Client: The target is the FAD assembly factor SdhE, and the site is a patch of helices and neighbouring loops. The binder is an antibody Fv.

Target sequence: MDEARIKRLRWRTRRGTRELDALFGGWLDERFAGADEAQRQAFEELLDVQDPDLWDWVMGHAKATRPDWQAIIDDIRSRHRL

Starting design: VH: EVQLVESGAEVKKPGSSVKVSCKASGGTSSPYLISWVRQAPGQGLEWMGRIFPKLGIPRYAQKFQGRVTITADESTSTAYMELSSLRSEDTAVYYCARALLKKRLFYLEYWGQGTTVTVSS VL: QSALTQPASVSGSLGQSVTISCTGTSSDVGRYNYFSWYQQHPGKAPNLMIYDTNRASGVSNRFSGSKSGNTASLTISGLQAEDEADYYCSSSTGNLDSVFGGGTKLTVL

Folding the sequences together gives this model.
């Protein structure tokens, strides 16, 4: 596993609210190492999304704009019973 | 229809603590936040803090940091606000409110009836 | 660190319109647009009226909200006696910490 890649991603999961930090940092901690490269790349691109949109998706008020992003959002929501 | 029912009025001595409960009923299991707002007699609304019950993550207004503790018990749909080291200026009505973060917006949609706390010697 | 400034009072005659302003710093008002308006009658809990520029469910179309730059406005048209109340604006920071304005007492003449 590329340690530089994970370190960079951990920095990017720090979004400015404790909730988003916990949700996306948690996925990095628990899922990233076991994910295939397509899922890893999808997660990296998901971290470029603005916080208000991420909030709408994790709260279940809207669907993500990509199916691979929605799969990650669904996993986060399931793990946290959202 | 969401309803928030707060615990009953309290009379407290200076230096003691108070713990107000806020029980939610109705509505769906959609995630939400609980905010605590107080209002001293003749004064405006003052935000004290909030919690996201599903994640157990609280935030506090700087003015109350160190004196306030906000918790939630999701199994009973109840949030709690405890204020310690009470002084006479803590005499106020204490409201809980259900806050929603939805469609890029954040607002206090449903409010409890308020709990009057009187601090007197 | 953020403050929301409202006039302490406004008044208007029955049937007329009034506008209540709420001005914050750029660090508050511009970040997430978490701006809302609450009405409070004496002895009652506050009641949500406007979230951003949308009316809450059951709120009369006489109430409208707008914003420009660091200022939000609540406009009440066709003033009625029941509109006499205190009005609060609120905004949120990036950590979803809320702040309230000082409140505006509306008197209907």

How do the two meet?

Consultant: All structures and binding effects here are computed predictions, with no experimental measurement behind them. Numbering is sequential along each chain, not an antibody scheme. Binder residues are marked heavy or light, and unmarked residues are the target's.

Heavy R50 forms a salt bridge with E19, which heavy F52, heavy L55 and heavy I57 also touch. The heavy CDR3 loop reaches P52, D53, W55, D56 and H61, while the light chain meets D51, P52 and W55. This design is the running best until a step improves on it.

Client: Tell me whether the heavy P31W + heavy R50E + heavy L101Y variant gains or loses affinity for the target.

Consultant: It loses a great deal of predicted affinity. Beforehand, heavy P31 rests on M59 and L82, heavy R50 pairs with E19, and heavy L101 lies against W55. The variant cannot be placed reliably. A glutamate facing E19 plausibly turns attraction into repulsion, but the two bulky aromatics may contribute too.

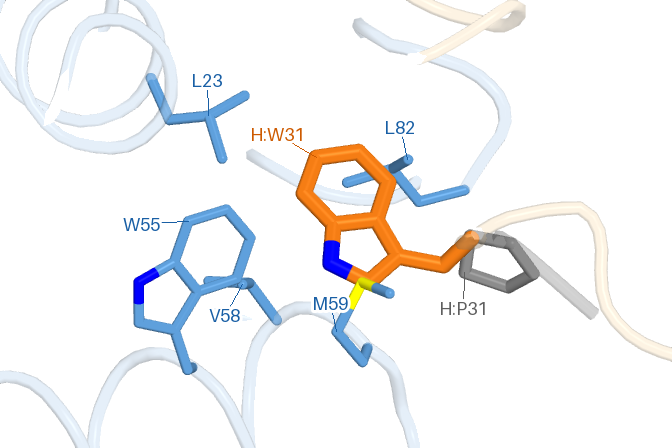
Heavy P31W, overlaid on the earlier pose near L23, W55, M59 and L82, with the old side chain gray, the new one orange and target residues blue. Here and below, any dashes link polar atoms that lie close in one sampled model; the text goes by what most predictions agree on, which may be fewer bonds.

Client: Is binding better after heavy S30R + heavy P31V + heavy K102D, or not?

Consultant: No, it's predicted to be worse. Heavy S30 has no stable contact to lose, but heavy P31 touches M59 and L82, and heavy K102 touches H61. The new pose is uncertain. Aspartate may be unwelcome in a loop facing acidic residues, though its effect isn't separable.

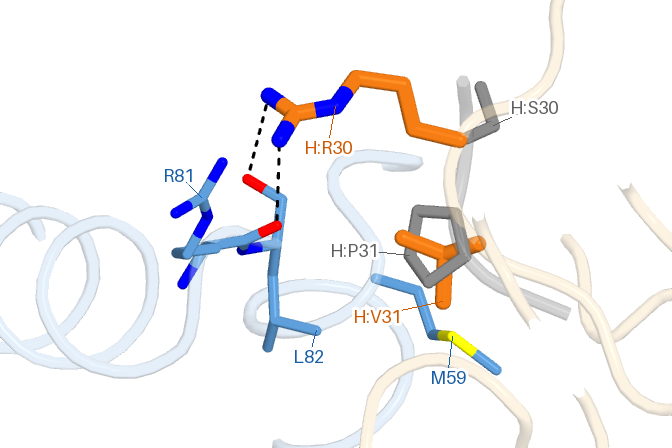
Heavy P31V + heavy S30R, with M59, R81 and L82.

Client: Say whether heavy P31T alone raises binding.

Consultant: It doesn't; it lowers predicted binding, and no dependable pose emerges. Proline offers M59 and L82 a rigid, nonpolar ring, whereas threonine is more polar and frees the backbone. I infer that the ring helps as long as this position sits against that patch.

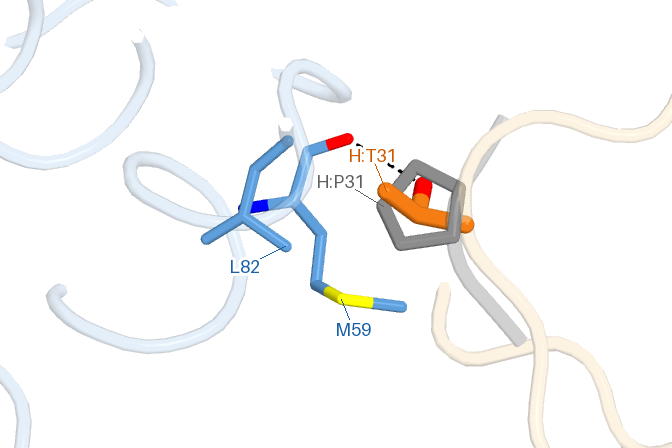
Heavy P31T beside M59 and L82.

Client: Does the heavy I57D + light Y32P variant gain or lose affinity?

Consultant: It loses heavily in the prediction. Heavy I57 lies along R18 and E19, and light Y32 covers D51 and P52; where their replacements sit is unclear. Aspartate would bring negative charge close to E19, while proline removes an aromatic surface and may bend the loop.

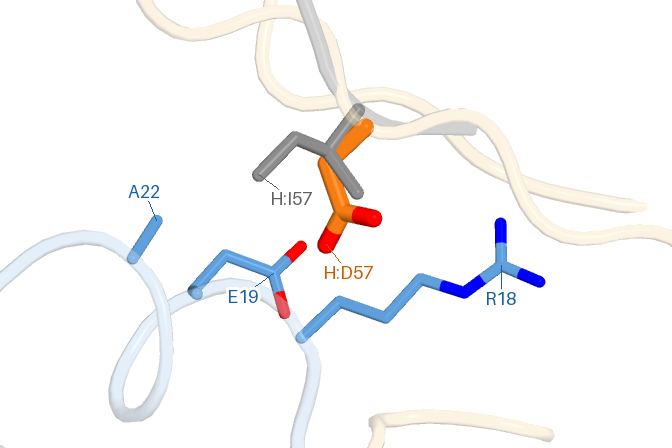
Heavy I57D, overlaid on the earlier pose near R18, E19 and A22.

Client: Is binding better after heavy R59H + heavy K102P, or not?

Consultant: Better, yes, as modelled, and both substitutions enter the running best. Heavy R59 holds its positive charge close to that of R18. The shorter, mostly neutral histidine instead nestles against T17 and R18 and hydrogen-bonds to the R18 backbone. At heavy 102, lysine's contact with H61 gives way to a backbone hydrogen bond with W55.

Nearby, heavy L33 gains W55 and light N95 gains G16 and T17, while heavy P31 leaves M59 and L82 and heavy L55 leaves E19. Relieved repulsion and a stiffer loop are both plausible causes.

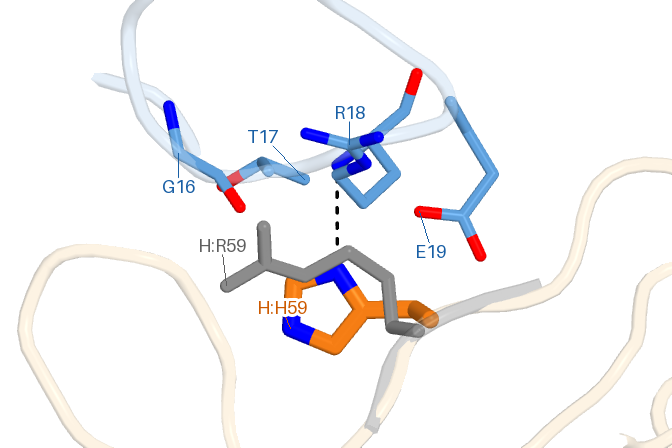
Heavy R59H, with the old binder overlaid on the new pose, near G16, T17, R18 and E19.

Client: Say whether heavy P31S + heavy I34S + heavy F106N raises binding.

Consultant: It does, by prediction, and all three are carried forward. None of these positions holds a steady target contact before or after, so the contacts don't explain the gain. Heavy R104 comes against H61 but loses its bonds to D53 and, through its backbone, D56; heavy L101 loses its backbone bond to H61. Heavy P31 is already off its nonpolar patch, which may be why it can now be replaced.

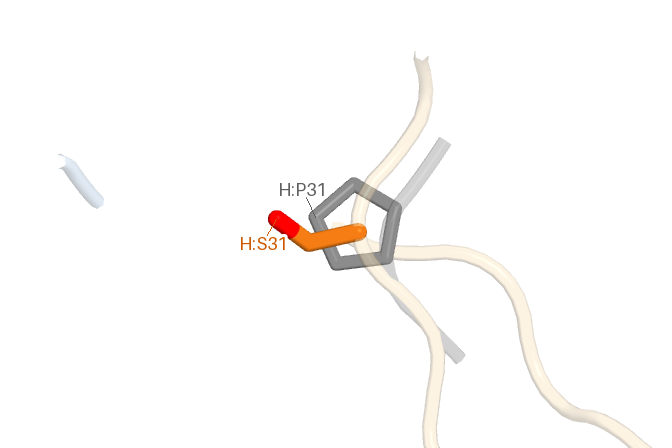
Heavy P31S, with no target residue near enough to draw.

Client: Tell me whether heavy F52H + light L96P gains or loses affinity.

Consultant: Computed affinity drops sharply, leaving no trustworthy pose. Heavy F52 touches E19, M59 and L82, and light L96 touches T17, P52 and W55. Histidine makes one site more polar, and proline shortens and constrains the other, so either could disrupt nonpolar packing.

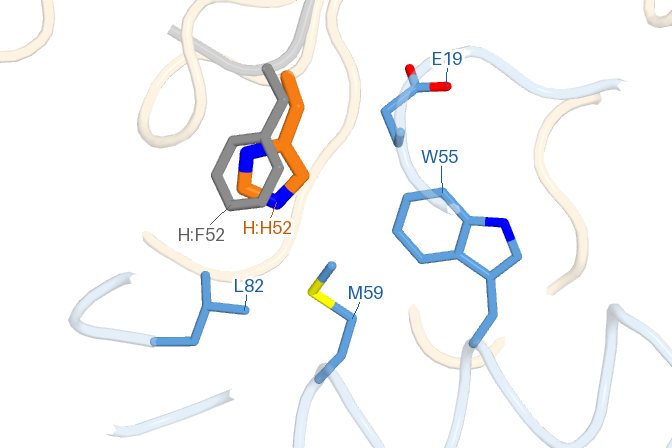
Heavy F52H among E19, W55, M59 and L82.

Client: Is binding better after heavy R50E + heavy L55V + heavy R104Q?

Consultant: No, it's expected to be far worse. In the running best, heavy R50 pairs with E19, heavy R104 pairs with D56, and heavy L55 reaches L23 and H80. The variant's placement is unresolved, but it reverses one salt-bridging charge, neutralises the other and shortens the leucine. Losing both arginines probably suits these acidic partners poorly.

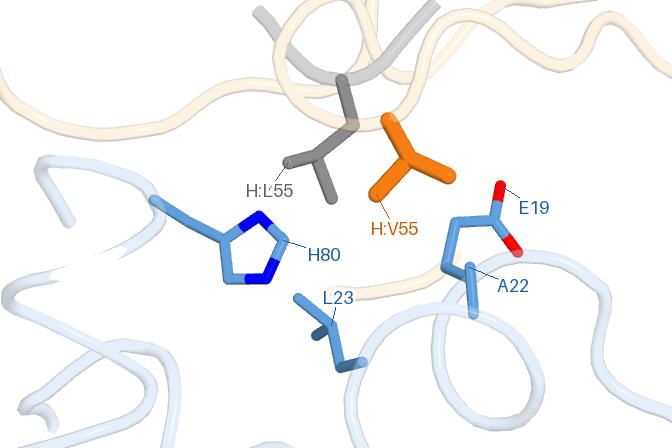
Heavy L55V near E19, A22, L23 and H80.

Client: Say whether heavy I57R + heavy P102G raises binding.

Consultant: It doesn't; predicted binding falls a long way, and the pose becomes uncertain. Heavy I57 lies against R18, E19 and A22, while heavy P102 now rests on G60 and bonds to H61 through its backbone. Arginine might be repelled by R18, and glycine might loosen a loop that proline holds in shape.

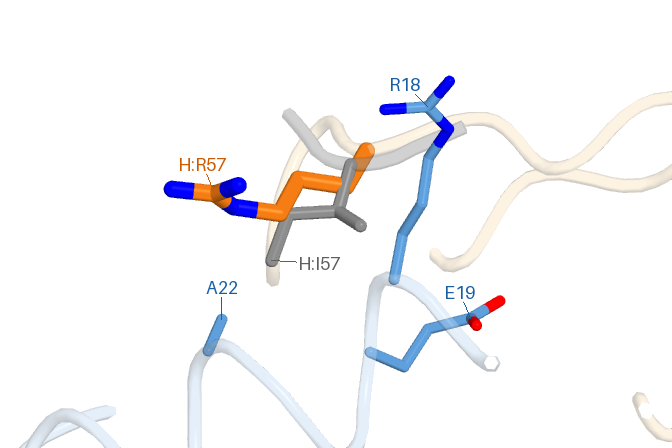
Heavy I57R beside R18, E19 and A22.

Client: Does heavy R50K + heavy P102L gain or lose affinity?

Consultant: It loses much of its modelled affinity, with no reliable new contacts to read. Lysine keeps the charge facing E19 but lacks arginine's reach and its flat, multiply hydrogen-bonding tip. Leucine adds bulk near G60 and H61 and gives up proline's rigidity. Either may be responsible.

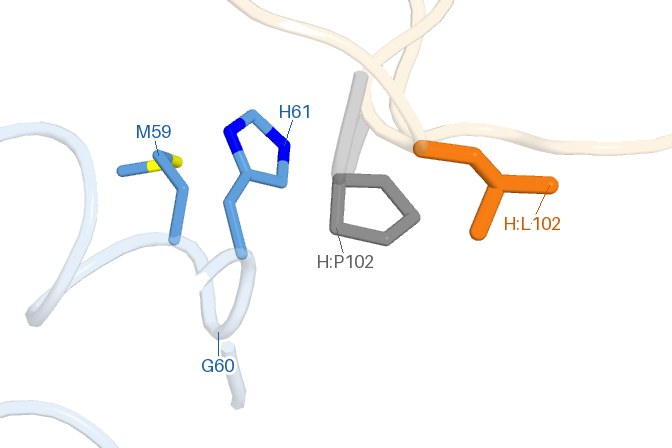
Heavy P102L near M59, G60 and H61.

Client: Is binding better after heavy L105F, or not?

Consultant: Better, yes, in the prediction, and it joins the running best. Both leucine and phenylalanine sit against W55, but an aromatic ring probably fits the broad tryptophan surface more fully. Light Y34 also gains a hydrogen bond to the P52 backbone. Here the gain belongs to a single substitution.

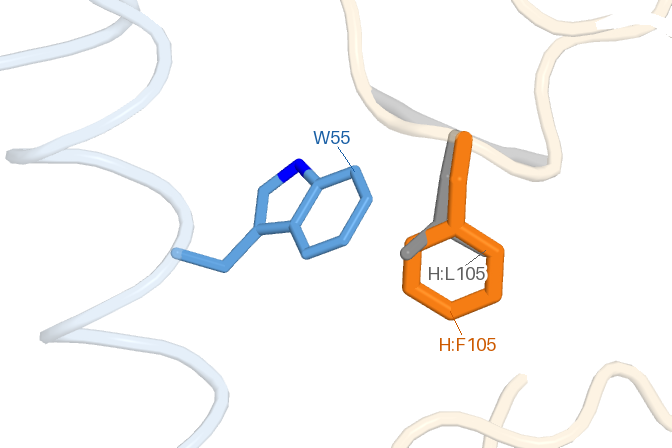
Heavy L105F beside W55.

Client: Say whether heavy R50L + heavy L55Y + light Y34F raises binding.

Consultant: It doesn't; it greatly lowers computed binding, and the complex has no convincing arrangement. Leucine cannot keep heavy R50's salt bridge to E19. Tyrosine may crowd L23 and H80, where heavy L55 fits. Phenylalanine lacks the hydroxyl with which light Y34 bonds to D56 and the P52 backbone. The cost can't be divided among them.

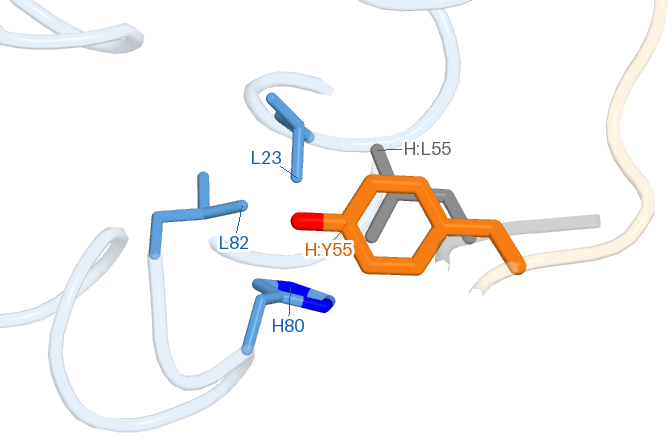
Heavy L55Y, overlaid on the earlier pose near L23, H80 and L82.

Client: Tell me whether the heavy F52V variant gains or loses affinity.

Consultant: Neither; predicted affinity is about the same, so the running best keeps phenylalanine. Its ring contacts E19, M59 and L82, whereas valine only grazes W55 and M59. Heavy L55 takes over an E19 contact from heavy I57, and light Y34 loses its hydrogen bonds to P52 and D56. Apparently neither the ring nor those bonds are essential. The earlier loss with heavy F52H may therefore reflect histidine's polarity or the accompanying light L96P.

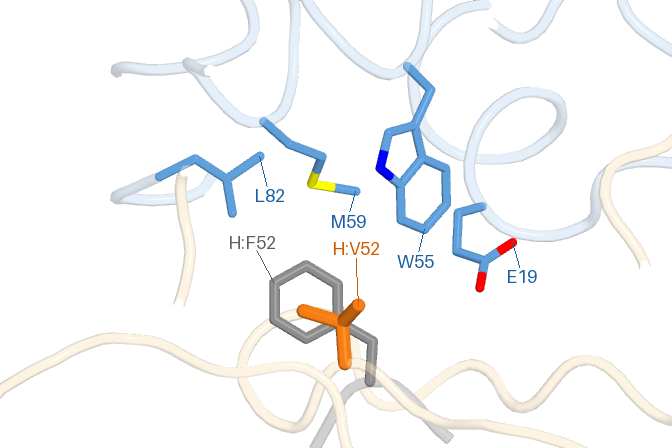
Heavy F52V among E19, W55, M59 and L82.

Client: Is binding better after heavy L101M + heavy R104Y + light L96F?

Consultant: No, it's predicted to be far worse. Methionine loses heavy L101's hold on M59, and tyrosine loses heavy R104's salt bridge to D56 and its contact with H61. Light F96 keeps T17, D51 and P52 but not W55. Heavy H59 also loses T17 and its bond to R18, although heavy K54 gains L82 and heavy P58 gains a backbone bond to R18. That spread suggests the whole interface shifts.

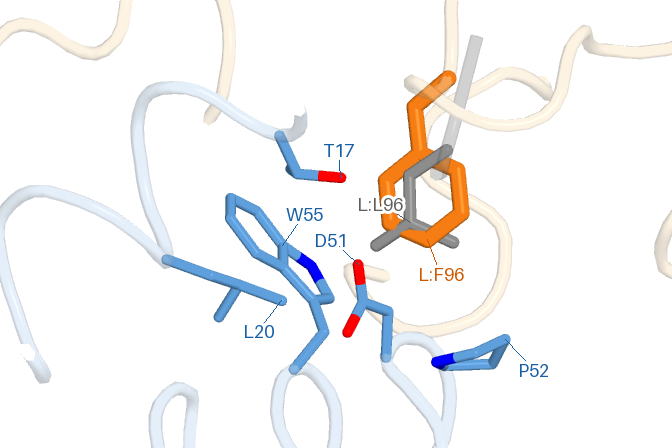
Light L96F near T17, L20, D51, P52 and W55.

Client: Say whether heavy P58T raises binding.

Consultant: It doesn't; modelled binding falls steeply. Proline and threonine both merely brush R18, so direct contacts don't account for it. Light Y34 loses its packing and hydrogen bond with P52. Perhaps proline sets the backbone shape between heavy I57 and heavy H59, and with it the way the Fv sits.

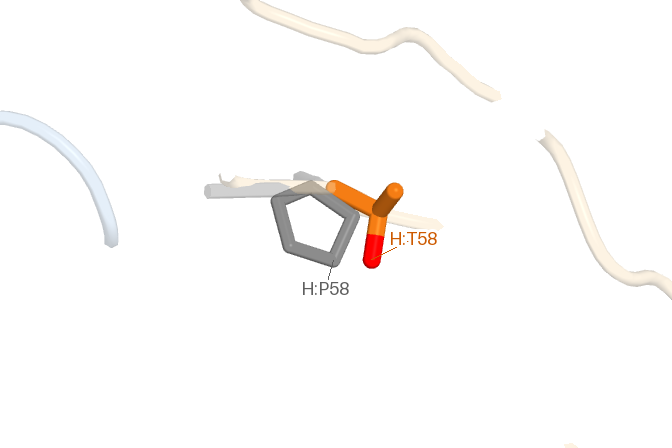
Heavy P58T, with no target residue near enough to draw.

Client: Does the heavy H59R + heavy F105P variant gain or lose affinity?

Consultant: It loses by a wide predicted margin and has no well-defined pose. Heavy H59 touches T17 and bonds to R18, and heavy F105 lies on W55. Arginine presumably restores the repulsion with R18, while proline removes the aromatic ring and may distort the loop.

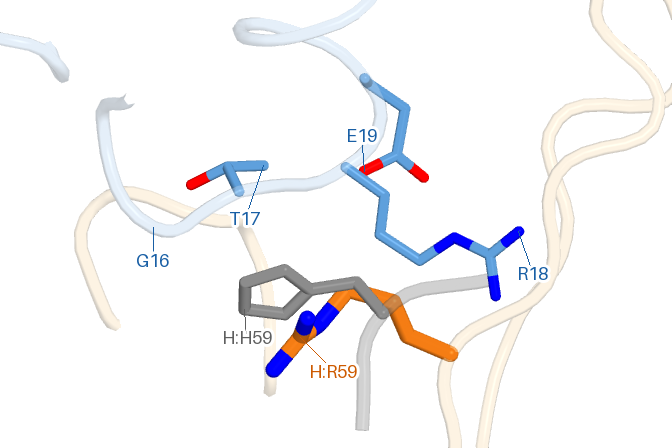
Heavy H59R near G16, T17, R18 and E19.

Client: Which design is best overall?

Consultant: The one carrying heavy P31S + heavy I34S + heavy R59H + heavy K102P + heavy L105F + heavy F106N, with the light chain unchanged. It is predicted to bind far better than the start, and its interface is modelled with confidence.

Final design: VH: EVQLVESGAEVKKPGSSVKVSCKASGGTSSSYLSSWVRQAPGQGLEWMGRIFPKLGIPHYAQKFQGRVTITADESTSTAYMELSSLRSEDTAVYYCARALLPKRFNYLEYWGQGTTVTVSS VL: QSALTQPASVSGSLGQSVTISCTGTSSDVGRYNYFSWYQQHPGKAPNLMIYDTNRASGVSNRFSGSKSGNTASLTISGLQAEDEADYYCSSSTGNLDSVFGGGTKLTVL

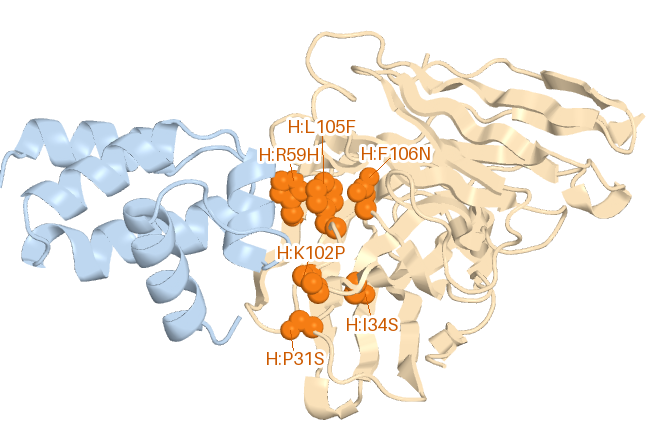
The whole final complex, with the target pale blue, the binder pale orange and side chains that differ from the start as orange spheres.

Client: What does this target want from a binder?

Consultant: The predictions favor nonpolar cover for W55, most clearly phenylalanine at heavy 105, alongside heavy L33 and light L96. They favor arginines at heavy 50 and heavy 104, facing E19 and D56, and a mostly neutral hydrogen-bonding residue such as heavy H59 beside R18. Aliphatic side chains fill in: heavy L55 on L23 and H80, heavy I57 on R18 and E19, and heavy L101 on M59. Light Y32 and light Y34 flank P52, prolines at heavy 58 and heavy 102 seem to hold the loops, and heavy 52 accepts phenylalanine or valine.

They disfavor replacing either salt-bridging arginine, putting either charge at heavy 57 or arginine at heavy 59, removing heavy P58, and introducing proline at light 32, light 96 or heavy 105. The preferences for heavy F105 and heavy P58, and the tolerance at heavy 52, rest on single substitutions. The others come from contacts or combined substitutions and are less certain.